The target is an RNA 2',3'-cyclic phosphodiesterase from Sphaerochaeta. The site considered here spans several β-strands and their neighbouring loops, and the binder is a 70-residue minibinder.

Target sequence: MRLFYALLFPEHTLRELISIQNAINPYLYKGNATRKENLHLTLAFLGEQDEKLLPLLSSILDALPGKEIEVTFNHLGVFPKKGGDIIYTGIAYHQRLFQVQKTLIALLQEYHVVFKDTRFKAHVTLFRRAQYEEIPSFTPCISRASSIALMQSHRVRGILTYSPIYSKILQ

Starting binder sequence: MKKLTDDEMLELFYKAYRRVTDPELKEEAYANIMYFSDGDGEAELSEEELAEKNAFLKRAGVPDLSSDDD

In silico complex, binder last:
Amino acid sequence: MRLFYALLFPEHTLRELISIQNAINPYLYKGNATRKENLHLTLAFLGEQDEKLLPLLSSILDALPGKEIEVTFNHLGVFPKKGGDIIYTGIAYHQRLFQVQKTLIALLQEYHVVFKDTRFKAHVTLFRRAQYEEIPSFTPCISRASSIALMQSHRVRGILTYSPIYSKILQ
Amino acid sequence: MKKLTDDEMLELFYKAYRRVTDPELKEEAYANIMYFSDGDGEAELSEEELAEKNAFLKRAGVPDLSSDDD
């Protein structure tokens, strides 16, 4: 199973992210907008995992702080790629967000879960394969994550689908 | 050339990420890790796209994408 941990957002935040996508879209020659149901903030990418690990991975999620996490989308950025860039909205530093992510990484390491341990760049992908000359100016917006989820990445009838396997509501 | 899964591509770019010290190469490896970890209904890579990724991996000192070298 291809798995990752993510922050998920409430409906009003998803509408704001879609509004940002709509503001960017006229500037693009090409690009694939992230669908509403796929908008998320990845905390850790696990890659391919044995489904026997699901109870452990769910217990790790339960051990994370359950307090509300403020998320401020404060800029647009790009990951440059041949064939088209990834356009994302970046997240302002917030101590709780980074503490939760560090705690997650520490627990994964403690239990010897093999995962892709890279630097953490908090972001939400808005477009892939984007081709453009420029992108618009950005107006910051403040939001709150509604849950943390263990997500499966898979294709359903050829369509990339992210399915929550286990989740916890943030309060 | 053998078709690689997103996970196999991710492994190669993660290997590149760990090997390189040049900041520009490290950011390119990171961008490809993001690309293959957070795919969104993307079409199959063209021959040109695969060649560019192989060229990057070769500059990064990572083995050929088409084979599992020890």
């Amino acid at each position: 199973m291809r798995l990752f941990y993510a922050l998920l957002f409430p409906e009003h935040t998803l509408r704001e992210l879609i509004s940002i996508q709509n503001a960017i879209n006229p500037y693009l020659y090409k690009g694939n907008a992230t669908r509403k149901e796929n908008l998320h903030l990845t905390l850790a990418f696990l890659g391919e995992q044995d489904e026997k690990l699901l109870p452990l991975l769910s217990s790790i999620l339960d051990a994370l702080p359950g307090k509300e996490i403020e998320v401020t989308f404060n800029h647009l950025g790009v990951f440059p790629k041949k064939g088209g860039d990834i356009i994302y909205t970046g997240i302002a530093y917030h101590q709780r967000l980074f503490q939760v992510q560090k705690t997650l990484i520490a627990l994964l390491q403690e239990y010897h879960v093999v995962f892709k341990d890279t630097r953490f760049k908090a972001h939400v992908t808005l477009f892939r394969r984007a081709q453009y000359e420029e992108i618009p100016s950005f107006t910051p917006c403040i939001s709150r994550a509604s849950s943390i989820a263990l997500m499966q990445s898979h294709r359903v009838r050829g369509i990339l689908t992210y399915s929550p396997i286990y989740s916890k509501i943030l309060q | 050339m053998k078709k690689l899964t997103d996970d196999e591509m991710l492994e190669l770019f993660y290997k590149a990420y760990r090997r390189v010290t040049d900041p520009e190469l490290k950011e390119e490896a990171y961008a490809n890790i993001m690309y293959f970890s957070d795919g969104d209904g993307e079409a199959e890579l063209s021959e040109e796209e695969l060649a560019e990724k192989n060229a990057f991996l070769k500059r990064a000192g990572v083995p050929d994408l088409s084979s599992d070298d020890d």

All structures and binding outcomes described here are computed predictions, not measurements. Each candidate is compared with the reference, the best design up to that point, beginning with the starting binder.

The first candidate, D6E, is expected to enhance affinity. The starting binder cannot be placed reliably on the target, whereas this one can. Binder E6, in helix 1, has no lasting target contact, so the contacts do not explain the gain. D6E is carried forward.

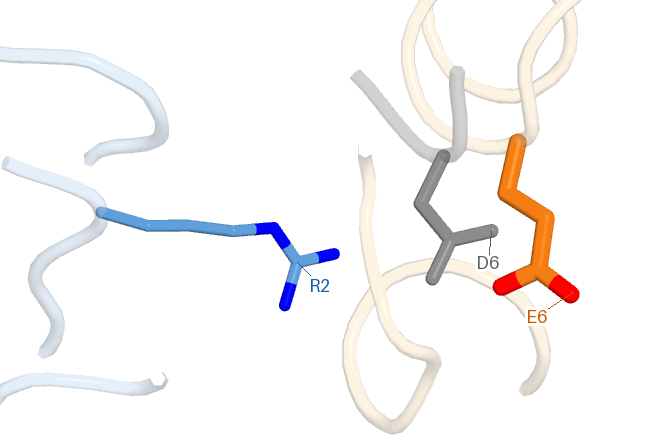
Binder edit D6E near target R2, with the old side chain in gray, the new one in orange and the target in blue. Here and below, any dashes link polar atoms that lie close in one sampled model; the discussion ignores those that don't recur across predictions.

With S37K, predicted affinity decreases sharply. In the reference, S37 in helix 2 rests against target F45 and hydrogen bonds through its backbone to target R2. The candidate has no reliable binding mode from which to read a cause, and the reference stands.

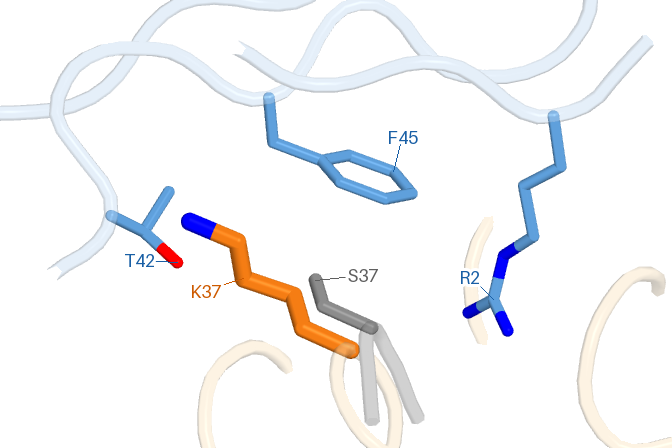
Binder edit S37K with target R2, T42 and F45.

F36Y/N54E is predicted to bind more tightly and becomes the reference. Binder residue 36 keeps its backbone hydrogen bond to target R2 and, as tyrosine, also lies against target K81. Binder residue 54, in helix 3, has no persistent target contact in either form. The tyrosine is the likelier contributor, although the edits are not separated.

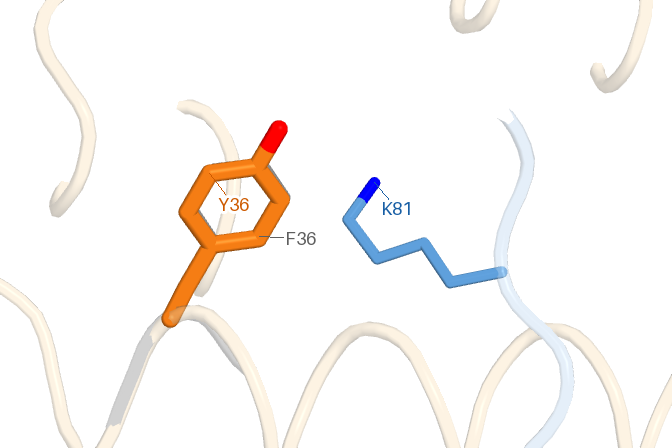
Binder edit F36Y beside target K81.

T21S/Y36F/E42D/E54R is expected to be a much weaker binder. Restoring phenylalanine removes the packing against target K81, which also loses its hydrogen bond with binder N32 and its salt bridge with binder E52. The other new residues make no stable target contact. Losing the hold on this lysine plausibly outweighs any relief of repulsion between binder E42 and target E48.

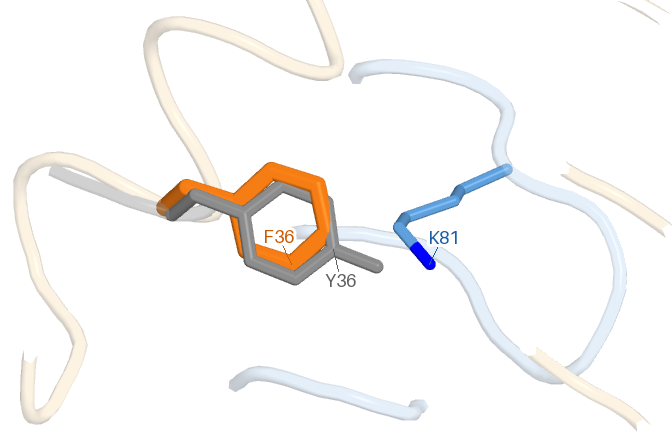
Binder edit Y36F beside target K81.

L10D/Y30D/D38L/E52Q greatly reduces predicted affinity, and no dependable complex emerges. In the reference, L10 sits against target F45, and Y30 against target F79, T118 and R119. Binder D38 hydrogen bonds to target T125, and binder E52 pairs with target K81. Aspartate is a poor substitute in nonpolar packing, and a leucine side chain cannot hydrogen bond, so several edits could be responsible.

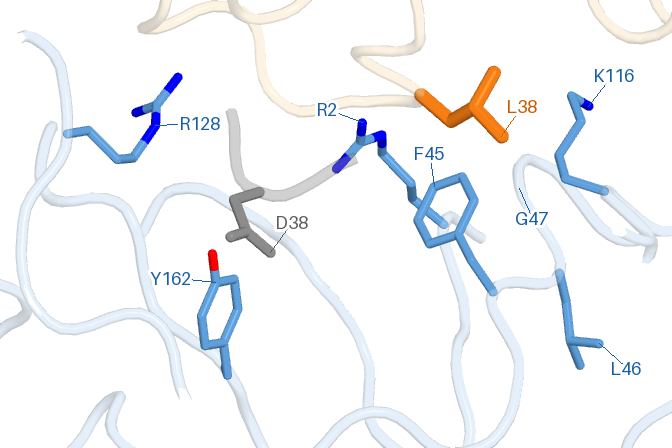
Binder edit D38L, overlaid on the reference pose, with target residues including R2, F45, R128 and Y162.

For F13Y/S37K/L45A/K53L, predicted affinity increases, and all four edits enter the reference. Binder K37 keeps the serine's contacts with target R2 and F45, binder Y13 grazes target K81, and binder A45 and L53 have no lasting target partner. Elsewhere, binder E11 and Y30 gain packing against target K116 and K121, respectively, and binder Y36 gains a hydrogen bond to target K81, while binder Y35 stops packing against target R129. No single edit can be credited. Since S37K alone is strongly unfavorable, its effect appears to depend on the surrounding sequence.

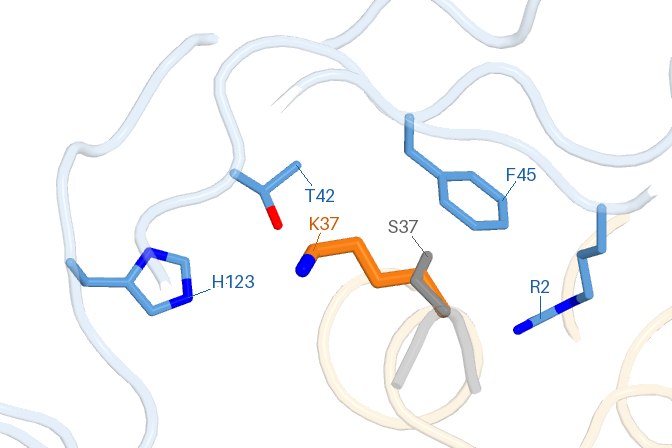
Binder edit S37K with target R2, T42, F45 and H123.

G39Y is predicted to bind far more weakly. This loop residue, just after helix 2, retains its backbone hydrogen bond to target R2 and adds packing against target R128. However, the packing of binder E11 on target K116 and the hydrogen bond from binder Y36 to target K81 disappear. A side chain here may disturb the fit of the wider interface.

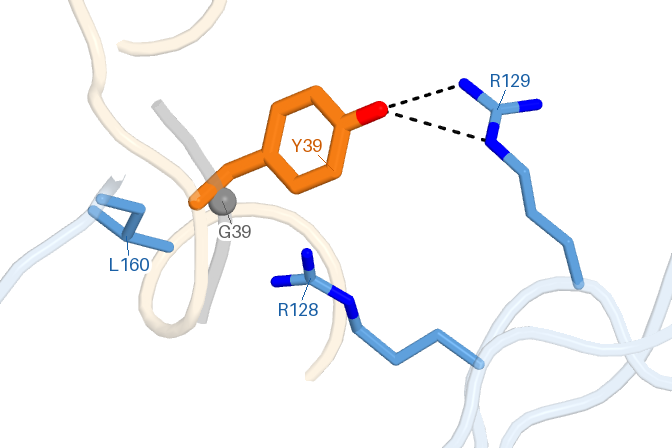
Binder edit G39Y with target R128, R129 and L160.

Y30P is expected to reduce affinity substantially. The tyrosine lies against target F79, T118, R119 and K121 and hydrogen bonds to the backbone of target R119, whereas proline only brushes that arginine. The binder shifts, and its L10 leaves target F45. Loss of the ring and proline's tendency to distort helices probably both contribute.

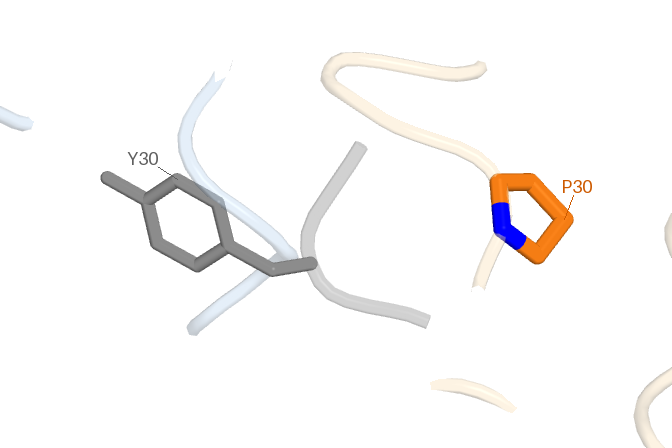
Binder edit Y30P, with the reference binder overlaid on the candidate's pose.

A large decrease in predicted affinity follows I33K/E52R. Binder K33 preserves the packing against target T118 and adds a hydrogen bond to the backbone of target K116. Binder R52 replaces the salt bridge to target K81 with a nearby positive charge, and binder N32 and Y36 lose their hydrogen bonds to that lysine. Charge reversal is the more plausible cause, though it is not isolated.

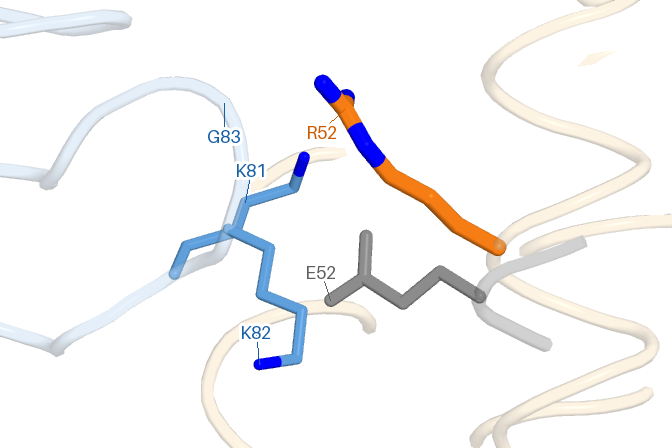
Binder edit E52R with target K81, K82 and G83.

G41D/E52Q is expected to be a weaker binder. Binder Q52 trades the salt bridge for hydrogen bonds to target K81 and the backbone of target K82. In the binder loop, D41 settles against target R2, while binder D7 loses its packing there. Either the missing charge pair or this rearrangement could account for the decline.

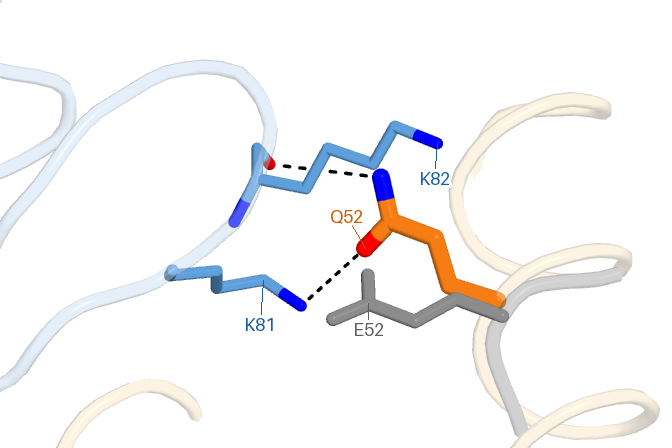
Binder edit E52Q with target K81 and K82.

With M34H/D38Y, predicted affinity falls steeply. Binder H34 maintains contact with target F79 and also reaches target H123. Binder Y38 meets target H40 but gives up the aspartate's interactions with target T125, R128 and Y162. A small acidic residue may suit this polar patch better than a bulky ring, although the histidine could share the blame.

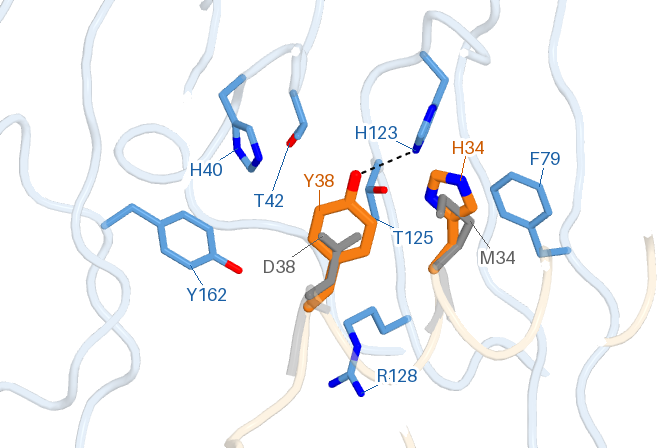
Binder edits M34H/D38Y with target residues including H40, F79, H123, T125, R128 and Y162.

L10W/K37I/G39W/D40Q is predicted to bind much more weakly. Binder W10 lacks the leucine's contact with target F45, and the backbone hydrogen bond of binder residue 39 moves from target R2 to target R155. Binder Q40 offers that same R155 a hydrogen bond in place of a salt bridge. Binder I37 keeps the lysine's contacts, which points toward the tryptophans or the lost charge.

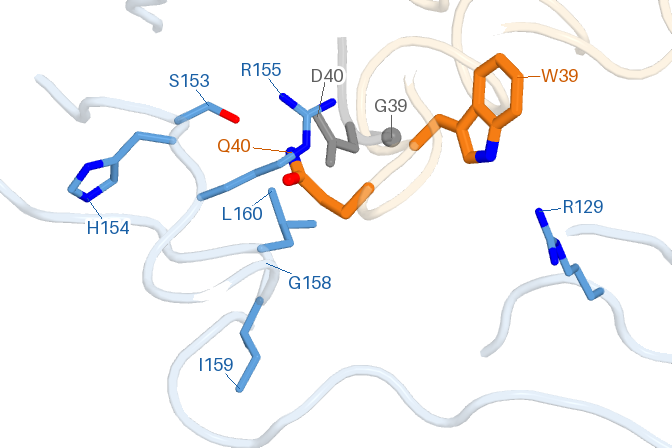
Binder edits G39W/D40Q with target residues including R129, R155 and L160.

G39D is expected to reduce affinity. The aspartate keeps the backbone hydrogen bond to target R2 and forms salt bridges with target R128 and R129, yet binder L10 and E11 no longer pack against target K116. Complementary charge may explain why the penalty is smaller than with tyrosine, but both results suggest that this loop benefits from glycine's small size or backbone freedom.

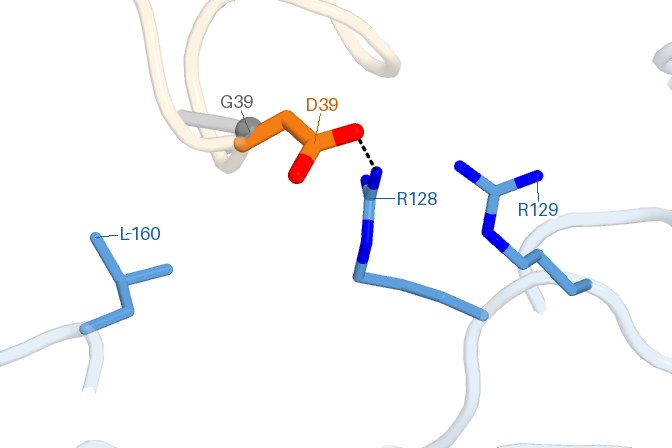
Binder edit G39D with target R128, R129 and L160.

E49Q leaves predicted affinity essentially unchanged and is not carried forward. Binder E49, in helix 3, only skims target K81 and R129, and the glutamine has no persistent target contact. Although some contacts elsewhere shift, this peripheral charge appears to contribute little.

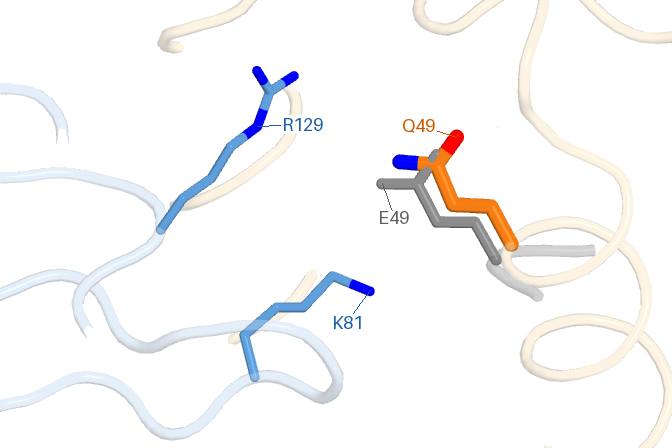
Binder edit E49Q with target K81 and R129.

Y14R/Y17N/R18P/I33R is expected to be a far weaker binder, and its placement on the target is uncertain. In the reference, Y14, Y17 and I33 gather around target T118, and the tyrosines hydrogen bond to the backbone of target D117 and R119, respectively. Binder R18 has no regular target partner, but proline there could disrupt helix 1. The effects on packing and folding cannot be separated.

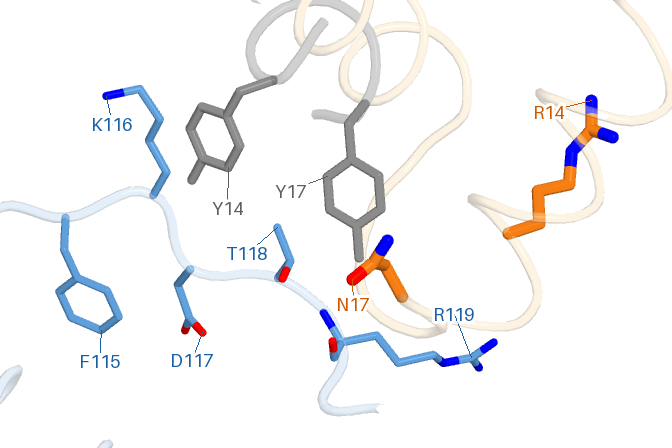
Binder edits Y14R/Y17N, overlaid on the reference pose, with target residues F115 through R119.

For E27G/Y35I, predicted affinity decreases. Binder G27 cannot form the glutamate's salt bridge with target R119, and glycine may also loosen helix 2. Binder I35 fits against target F79, K81 and I86 but lacks the tyrosine's interactions with target R128 and R129. The retained packing seems insufficient to offset these combined losses.

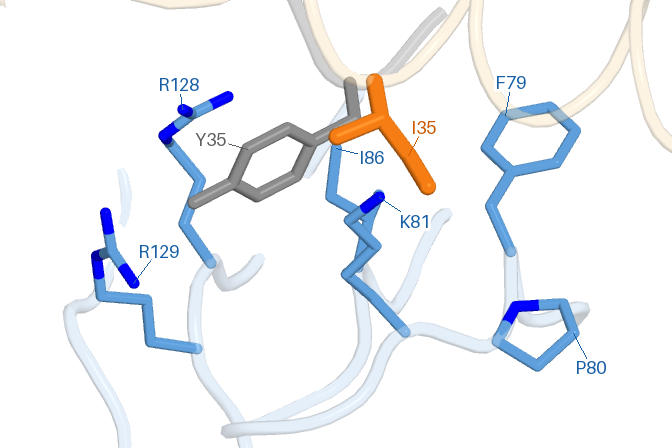
Binder edit Y35I with target residues including F79, K81, I86, R128 and R129.

R18K/A31N/I33G/G41Y is predicted to bind far more weakly. Binder N31 has only marginal contact with target F79, where alanine fits closely, and binder G33 loses target T118. Binder Y41 gains packing against target R2, H154 and L160, while binder K18 just reaches target D117. A poorer fit or lower stability of helix 2 may outweigh the added contacts.

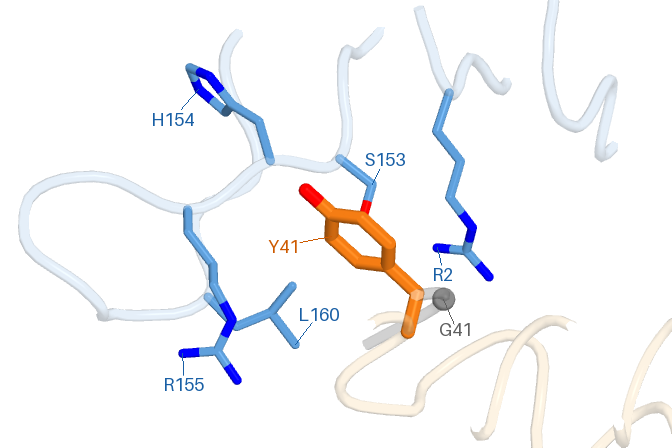
Binder edit G41Y with target R2, S153, H154, R155 and L160.

The best design overall is the sixth candidate, which carries D6E/F13Y/F36Y/S37K/L45A/K53L/N54E. It is predicted to bind much more tightly than the starting binder, and its interface is modelled with confidence.

Final binder sequence: MKKLTEDEMLELYYKAYRRVTDPELKEEAYANIMYYKDGDGEAEASEEELAELEAFLKRAGVPDLSSDDD

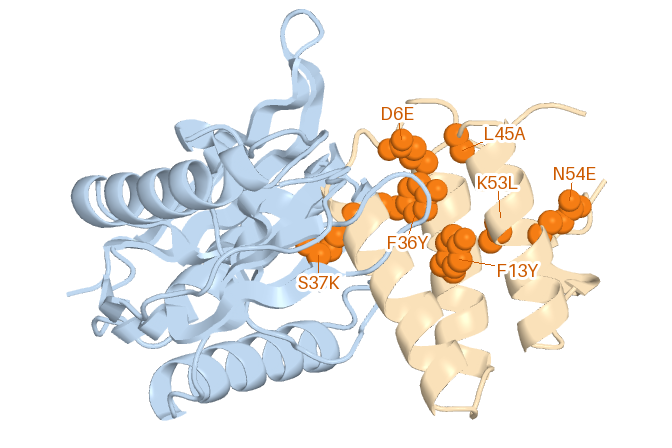
The final complex, with the target in pale blue, the binder in pale orange and side chains that differ from the start as orange spheres.

The predictions favor a binder that combines aromatic packing with well-placed acidic residues on this basic site. Tyrosines at binder positions 14, 17 and 30 cover the target loop around T118 and hydrogen bond to its backbone. Nonpolar binder residues fill out the contact, with L10 against target F45, A31 and M34 against target F79, and I33 against target T118. Target K81 is best served by binder N32, Y36 and an acidic E52, while binder Y35 spans from that lysine to target R128 and R129. Binder D38 hydrogen bonds to target T125, and binder D7, E11, E27 and D40 pair with target R2, K116, R119 and R155, respectively. The binder backbone at positions 36, 37 and 39 holds target R2, with glycine preferred at 39.

The predictions most directly disfavor proline at binder position 30 and tyrosine or aspartate at 39, even though the latter two add local contacts. Combined edits also argue, less conclusively, against a positive charge at binder position 52, bulky replacements for binder D38, and removal of the interface tyrosines.